Researcher: The target is a CBS domain-containing protein from Streptomyces, with this sequence: MDHRQVGRLMNTEVVKARYTTSFREVINLLSKHRKTGLPVVDGDGKVVGVISETDLMFRQAAHDVLQNRWYNRRRLTGRARAARARKRSLQAGELMTSPPVTIGPHQTVAEAARLMVTGKLDRLPVVDAEGRLCGLVTRSDLLKVFLRPDEEIREELITEVLVRTLGLEPGTLGVSVRAGVVTLSGRLERSSEVPMALRMAGRIDGVVAVVDQLEYAHDDAAEQRGEQIVRDRAQEWLRAPEERPQ

The starting minibinder is: SEERAAAIAEFAALLLILPKETIEIIKQALADPGPSIEYETDSGERVRITGEELFEELRRMGLSVDELLRRYQ

The two are predicted to dock like this:
Amino acid sequence: MDHRQVGRLMNTEVVKARYTTSFREVINLLSKHRKTGLPVVDGDGKVVGVISETDLMFRQAAHDVLQNRWYNRRRLTGRARAARARKRSLQAGELMTSPPVTIGPHQTVAEAARLMVTGKLDRLPVVDAEGRLCGLVTRSDLLKVFLRPDEEIREELITEVLVRTLGLEPGTLGVSVRAGVVTLSGRLERSSEVPMALRMAGRIDGVVAVVDQLEYAHDDAAEQRGEQIVRDRAQEWLRAPEERPQ
Amino acid sequence: SEERAAAIAEFAALLLILPKETIEIIKQALADPGPSIEYETDSGERVRITGEELFEELRRMGLSVDELLRRYQ
């Protein structure tokens, strides 16, 4: 469970912009670090927004910044040039998407995935309880939980579940692991062994889900319930003489 | 139940970040007459999820398994 927390998977060295970072500097940060998005922080280090390459492309199309470079070279009047410079001096706080969608380091991979989908995001700033930036997580960072080689998962499943727990020979059940999905097939002696095998398989690191194709020779669930009921009834009956005089 | 619905939603959310191969395998495993999938939530709750339940949750989110797979085209 702890290995599925965002804080275990996040990048802690985060390229960021300040609220006052200029448009040009944001472009330079994205290009220099080959990023498609940056968190934007205020003077206290709190995340106040996110700015992406898409945000910059939308702004550029709306303001036609590239065409204005031609007019600046053609010696526009000083007043006109200054006015265009002021319009192009937009800051990250004016370009960012706000409010930010963020996540805490103790939150899970599944929670991060849900936020990314509902917000149509490919990354999340990770913030502490005060909203201060402490990391950044992307979809590829979240996927690291599931990158364990399938053969390692299969070997652990056979060793720990089949051999050590169930006392079976390695070939007794069919065990398939493909891209983190475990498929268990074959026949166990007792129905009570099925949920044990499924539970242990699901807890192996790197397992996404378990496909249950197990069968059993006989149903022992009724025997276990009946045996306990009889034991409980016997104890109650034997206790009654001692408590009746009271 | 609310706990079961939450677990199904959690698994559906995971599908959104999983690799194409993993999504294809899950889709195949849940095809009719496919078996159910066992999923353990982050809180340790074990849930058996059918294809119908998962596909309905994706639809509620405005998605389908086919749309998820198209992201990789």

Modeller: All structures and effects here are computed by structure prediction, not measured.

Researcher: The first step changes the binder's L to Y at position 18 and R to Q at position 71. What happens?

Modeller: The pair is expected to hurt badly. Loop residue L18 sits against the target's F146 and V208, and the variant cannot be placed reliably. Tyrosine may be too large or polar for that hydrophobic patch, outweighing any relief from removing a positive charge near the target's R139.

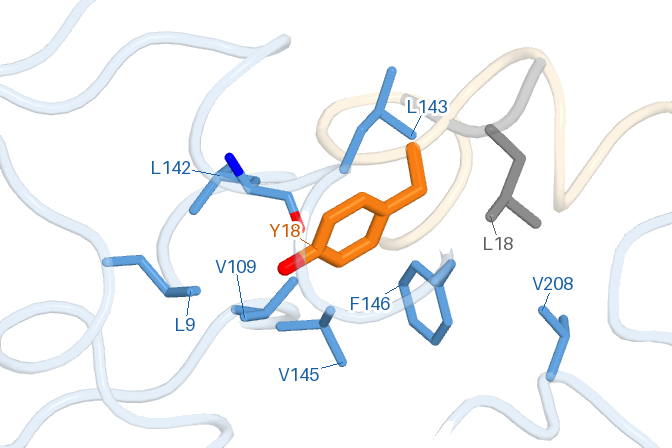
L to Y at position 18, overlaid on the earlier pose, with the old side chain gray, the new one orange and target residues, including F146 and V208, blue. Each close-up shows one of several predicted models, with close polar atoms joined by dashes; a bond that most other predictions lack is treated as absent in the text.

Researcher: What about E to F at position 38, Y to L at 39, E to W at 40 and R to K at 48?

Modeller: These strand mutations are expected to hurt. F38 keeps the backbone hydrogen bond to the target's V210, but positions 40 and 48 lose their salt bridges to its R203 and D212. New aromatic packing apparently does not compensate.

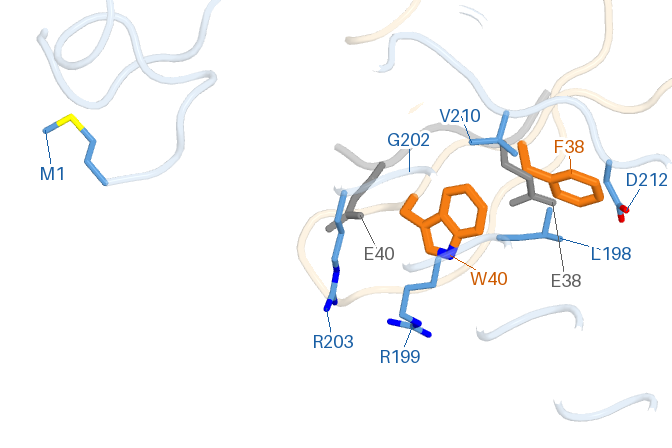
E to W at position 40 and E to F at 38, with target L198, R203 and D212.

Researcher: And A to L at position 13, L to G at 18, R to L at 46 and E to D at 67?

Modeller: Expect them to hurt a great deal. G18 only grazes the target's F146, while the binder's L14, I17 and P19 lose packing against target F146, R139 and L143, respectively. Removing leucine plausibly hollows out this cluster, though its effect is not isolated.

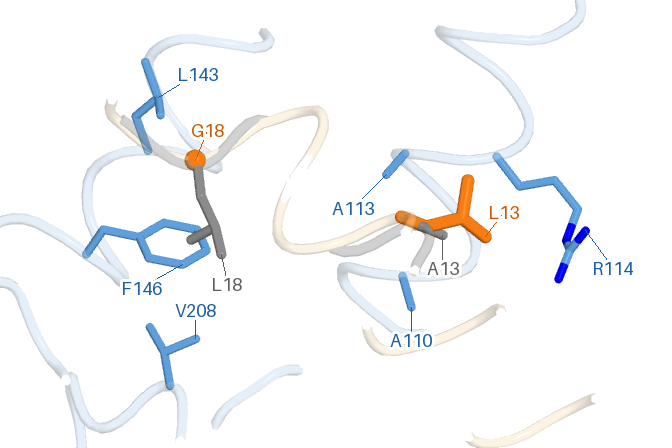
A to L at position 13 and L to G at 18, with target A113, R114, F146 and V208.

Researcher: Next are T to R at position 22 and E to D at 38.

Modeller: They are expected to hurt severely, leaving no dependable binding pose. The binder's T22 hydrogen-bonds to the backbone of target A179 and rests on V208, a close fit that a long arginine probably cannot reproduce.

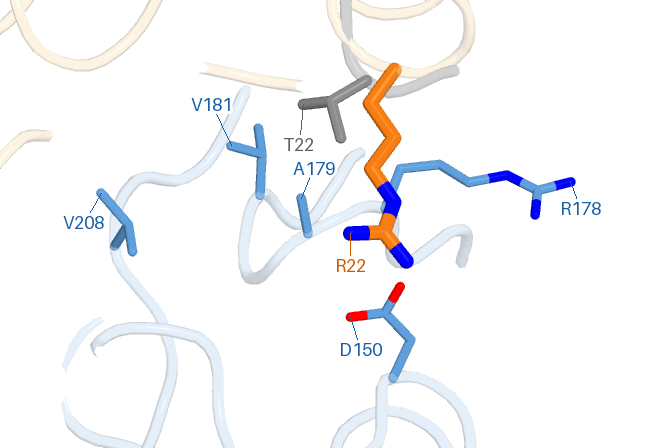
T to R at position 22, with target A179, V181 and V208.

Researcher: How about L to F at position 14, P to Y at both 19 and 35, and R to E at 46?

Modeller: That set is expected to hurt greatly. Originally L14 touches the target's F146 and P19 its L143; afterwards the binder's position is uncertain. The added rings may crowd this surface.

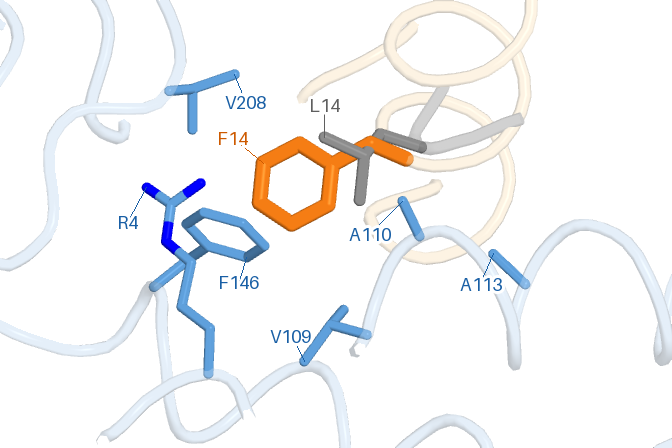
L to F at position 14, overlaid on the earlier pose, with target V109, A110 and F146.

Researcher: Suppose we take A to L at position 13, I to Y at 17, Y to L at 39 and R to K at 46?

Modeller: This step is also expected to hurt badly, and no convincing complex emerges. I17, in the first helix, nestles among the target's A113, R139 and L142, where tyrosine may not fit.

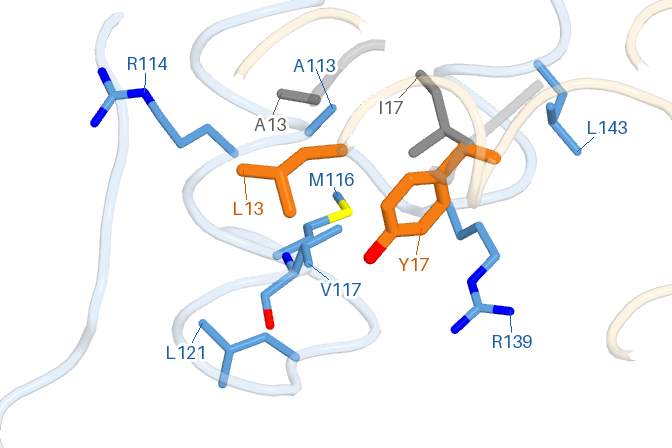
I to Y at position 17 and A to L at 13, with target A113, V117 and R139.

Researcher: What of A to Q at position 13, I to W at 37 and R to D at 46?

Modeller: Together they are expected to hurt sharply. I37 lies against the target's A209, and tryptophan could disrupt the strand pairing nearby. Aspartate might suit the target's R199 better than arginine does, but without a trustworthy pose I cannot separate these effects.

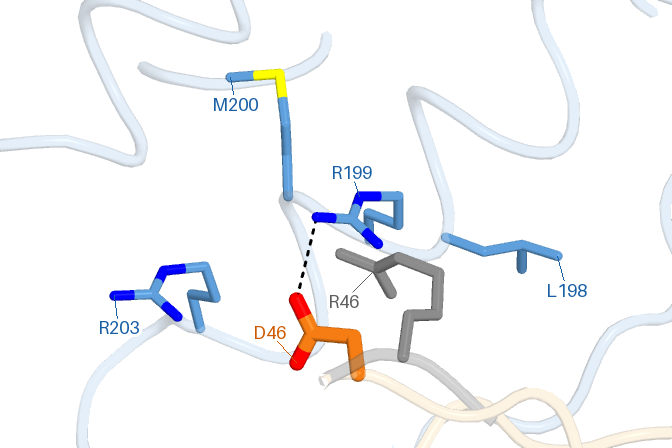
R to D at position 46, with target L198, R199 and R203.

Researcher: What does R to W at position 48 do alone?

Modeller: It is expected to hurt. Tryptophan on the second strand touches the target's L198 and D212 but gives up the salt bridge to D212, suggesting that the charge pair is worth more than the packing.

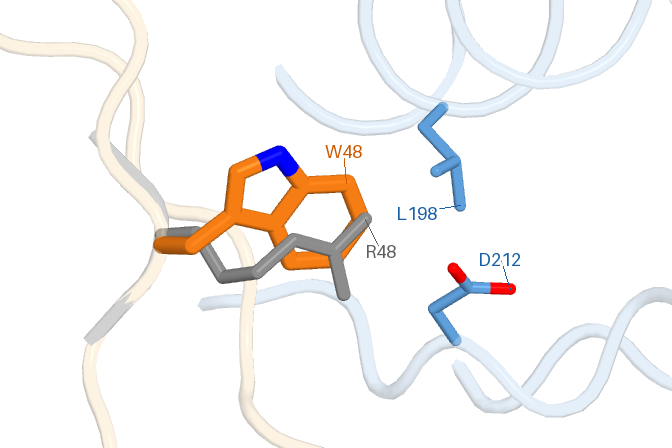
R to W at position 48, with target L198 and D212.

Researcher: And E to Y at position 21?

Modeller: This single mutation is expected to hurt severely. E21, in the second helix, rests on the target's A179, and the variant has no reliable placement. That modest contact does not explain so large an effect.

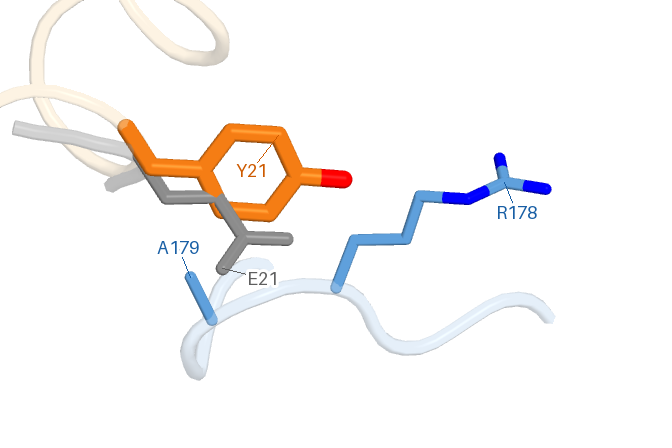
E to Y at position 21, with target R178 and A179.

Researcher: Still from the starting design, what about L to Q at position 16 and I to V at 25?

Modeller: These are expected to help, giving the best design so far. Q16 still meets the target's V117, and V25 its R178 and V181. Both sites accept a less hydrophobic residue, but the unchanged contacts leave the gain unexplained.

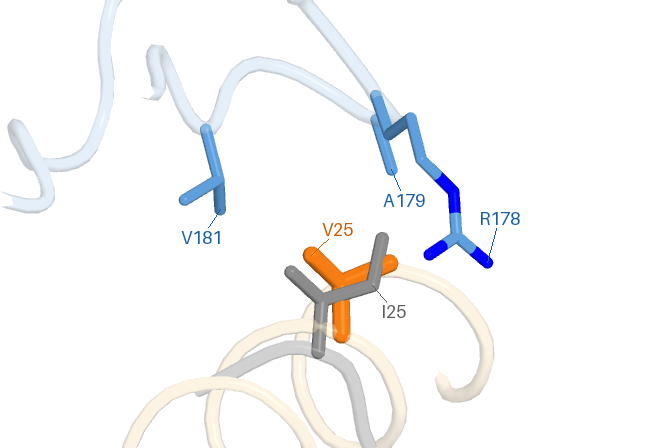
I to V at position 25, with target R178, A179 and V181.

Researcher: From there, what about I to L at position 17 and V back to I at 25?

Modeller: The combination is expected to hurt. L17 gains a backbone hydrogen bond to the target's R139 but loses its L142, while I25 keeps valine's partners. Isoleucine's branching may fit position 17 better, although the reversal at 25 could also contribute.

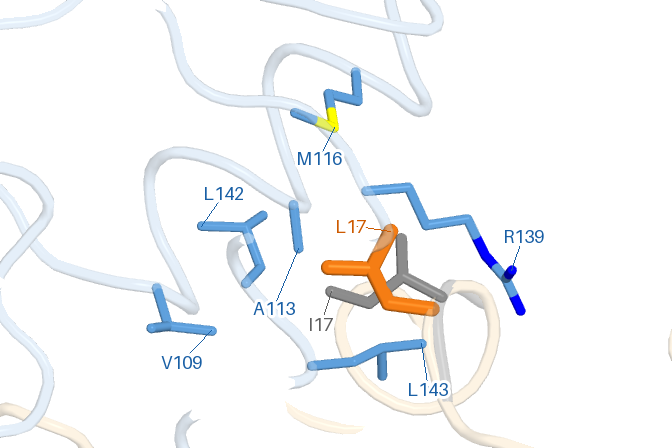
I to L at position 17, with target A113, R139 and L142.

Researcher: How does E to Q at position 40 fare?

Modeller: It is expected to help and is carried forward. Glutamine gives up the salt bridge to the target's R203 but lies against both G202 and R203. The binder's R46 also loses its like-charge encounter with target R199. A negative charge at 40 therefore seems unnecessary.

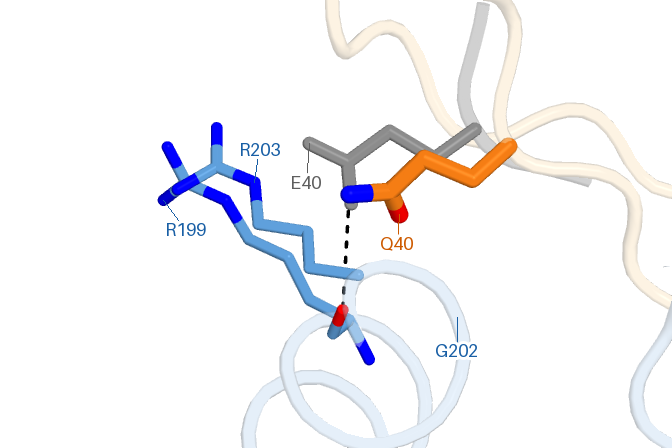
E to Q at position 40, with target R199, G202 and R203.

Researcher: Then A to E at position 9, P to I at 35, Q to Y at 40 and R to S at 46?

Modeller: As a group they are expected to help, and all join the best design so far. Y40 covers the target's G202 and R203, and small, neutral S46 meets its R199. E9 and I35 only brush the target, but the binder's S36 gains a backbone hydrogen bond with target D212. Longer strand pairing may contribute, though no single mutation can take the credit.

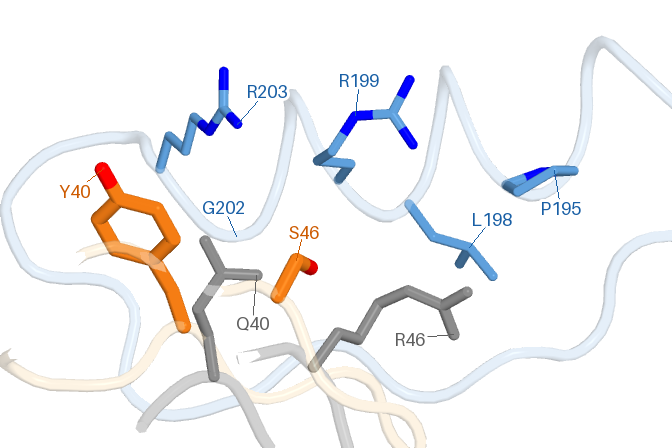
Q to Y at position 40 and R to S at 46, with target R199, G202 and R203.

Researcher: What follows from E to Q at position 38, Y to F at 40, D to N at 42 and R to V at 48?

Modeller: Those are expected to hurt. Loop residue D42 has a salt bridge to the target's R4 and hydrogen bonds to its T108 and A110 backbone, whereas N42 merely touches T108. V48 loses the salt bridge to target D212. Losing these polar anchors is the likely cost.

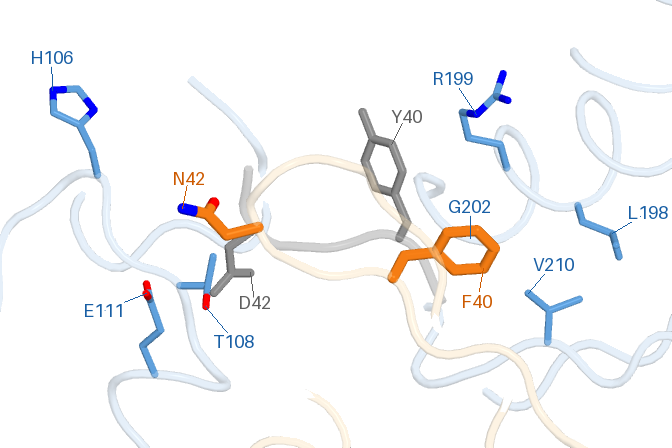
Y to F at position 40 and D to N at 42, with target T108, L198 and G202.

Researcher: Consider E to D at position 9, E to R at 10, L to N at 14 and D to P at 42.

Modeller: They are expected to hurt greatly, with no credible pose remaining. Asparagine is a poor substitute for leucine against the target's F146, and proline cannot supply aspartate's polar bonds. Either could matter, as could the charge reversal beside target A110.

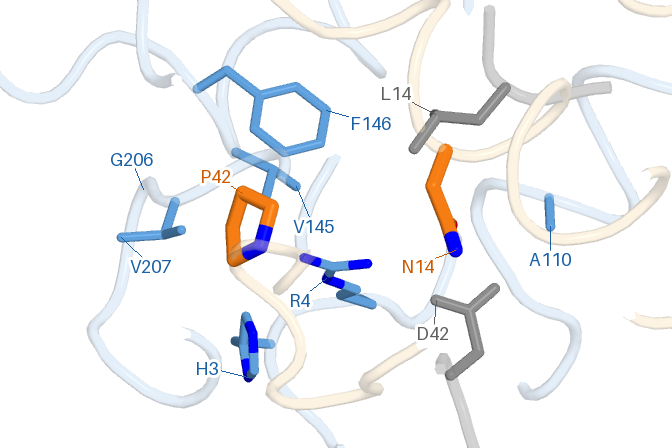
D to P at position 42 and L to N at 14, overlaid on the earlier pose, with target R4, A110 and F146.

Researcher: And Q to E at position 28 with Y to E at 40?

Modeller: Little change is expected, so neither is kept. E28 forms a salt bridge with the target's R178, and E40 with its R203 while leaving G202. Such bridges may barely repay the cost of shedding water.

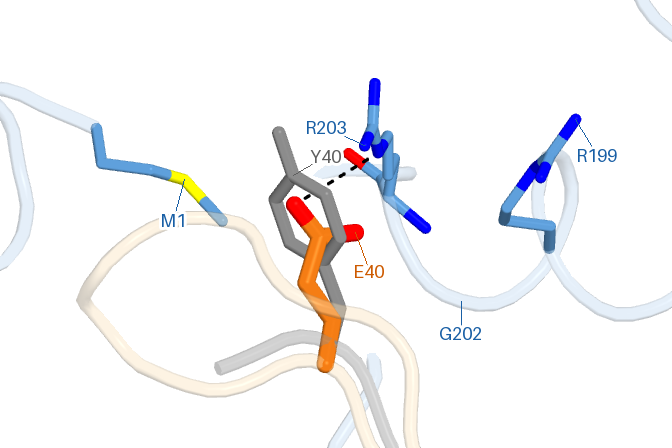
Y to E at position 40, with target M1, G202 and R203.

Researcher: What about I to T at position 8, A to I at 13 and E to I at 38?

Modeller: This step is expected to help and becomes the best design so far. Where A13 touches only the target's R114, I13 also reaches its A113 and V117. I38 keeps the backbone bond to target V210 and gives L198 a hydrophobic neighbor, while T8 makes no lasting contact. Better packing by either isoleucine could explain the gain.

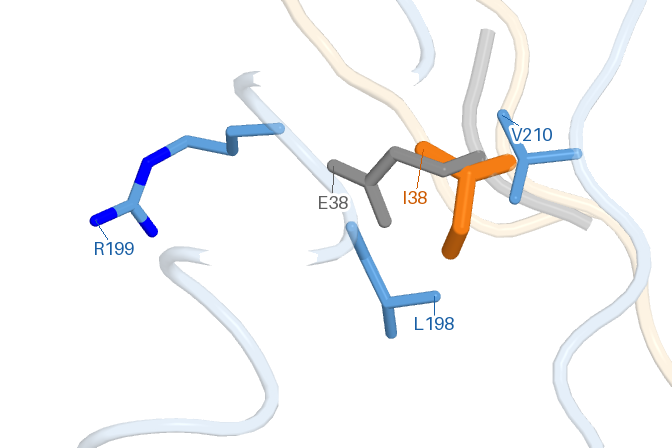
E to I at position 38, with target L198, R199 and V210.

Researcher: And P to S at position 19, I to Y at 38 and Y to E at 40?

Modeller: They are expected to make little difference and are not retained. S19 loses the target's L143, Y38 keeps isoleucine's contacts, and E40 trades hydrogen bonds with target R4 and R203 for a salt bridge to R203. The changes may be minor or may cancel.

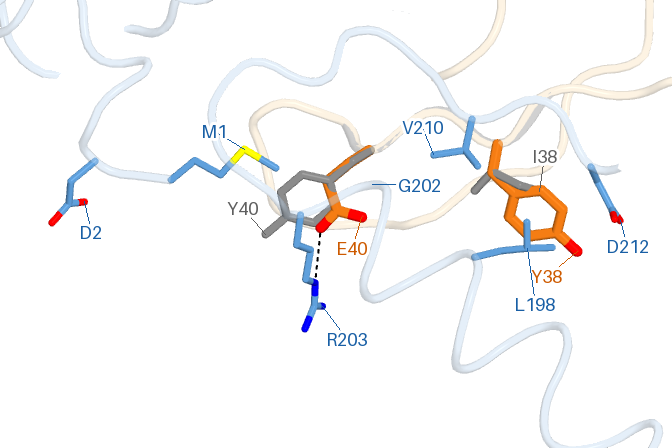
Y to E at position 40 and I to Y at 38, with target L198, R203 and V210.

Researcher: Which design is best overall?

Modeller: The one carrying T8, E9, I13, Q16, V25, I35, I38, Y40 and S46, which is predicted to be far better than the start, with a confidently modelled interface: SEERAAATEEFAILLQILPKETIEVIKQALADPGISIIYYTDSGESVRITGEELFEELRRMGLSVDELLRRYQ

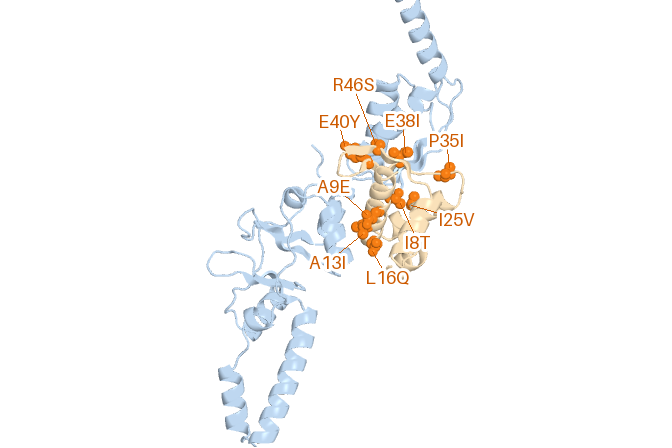
The final complex, with the target pale blue, the binder pale orange and side chains that differ from the start as orange spheres.

Researcher: What does this target want from a binder?

Modeller: The predictions favor aliphatic side chains at binder positions 13, 14, 17 and 18, against the target's A113, V117, L142, F146 and V208. In the second helix they favor compact T22 and V25, beside target A179 and V181. The binder's backbone at 36 and 38 pairs with target D212 and V210, flanked by the charged anchors D42, facing target R4 and T108, and R48, facing D212. Positions 38 and 40 are more tolerant, with isoleucine and tyrosine in the best design.

They disfavor tyrosine at 21 and tryptophan at 48. Less certainly, because the mutations come in groups, they argue against aromatics at 14, 17, 18 or 37, glycine at 18, arginine at 22 and replacing D42. Extra salt bridges bring no clear predicted gain, so the predictions favor keeping the anchors at 42 and 48 and refining the packing around them.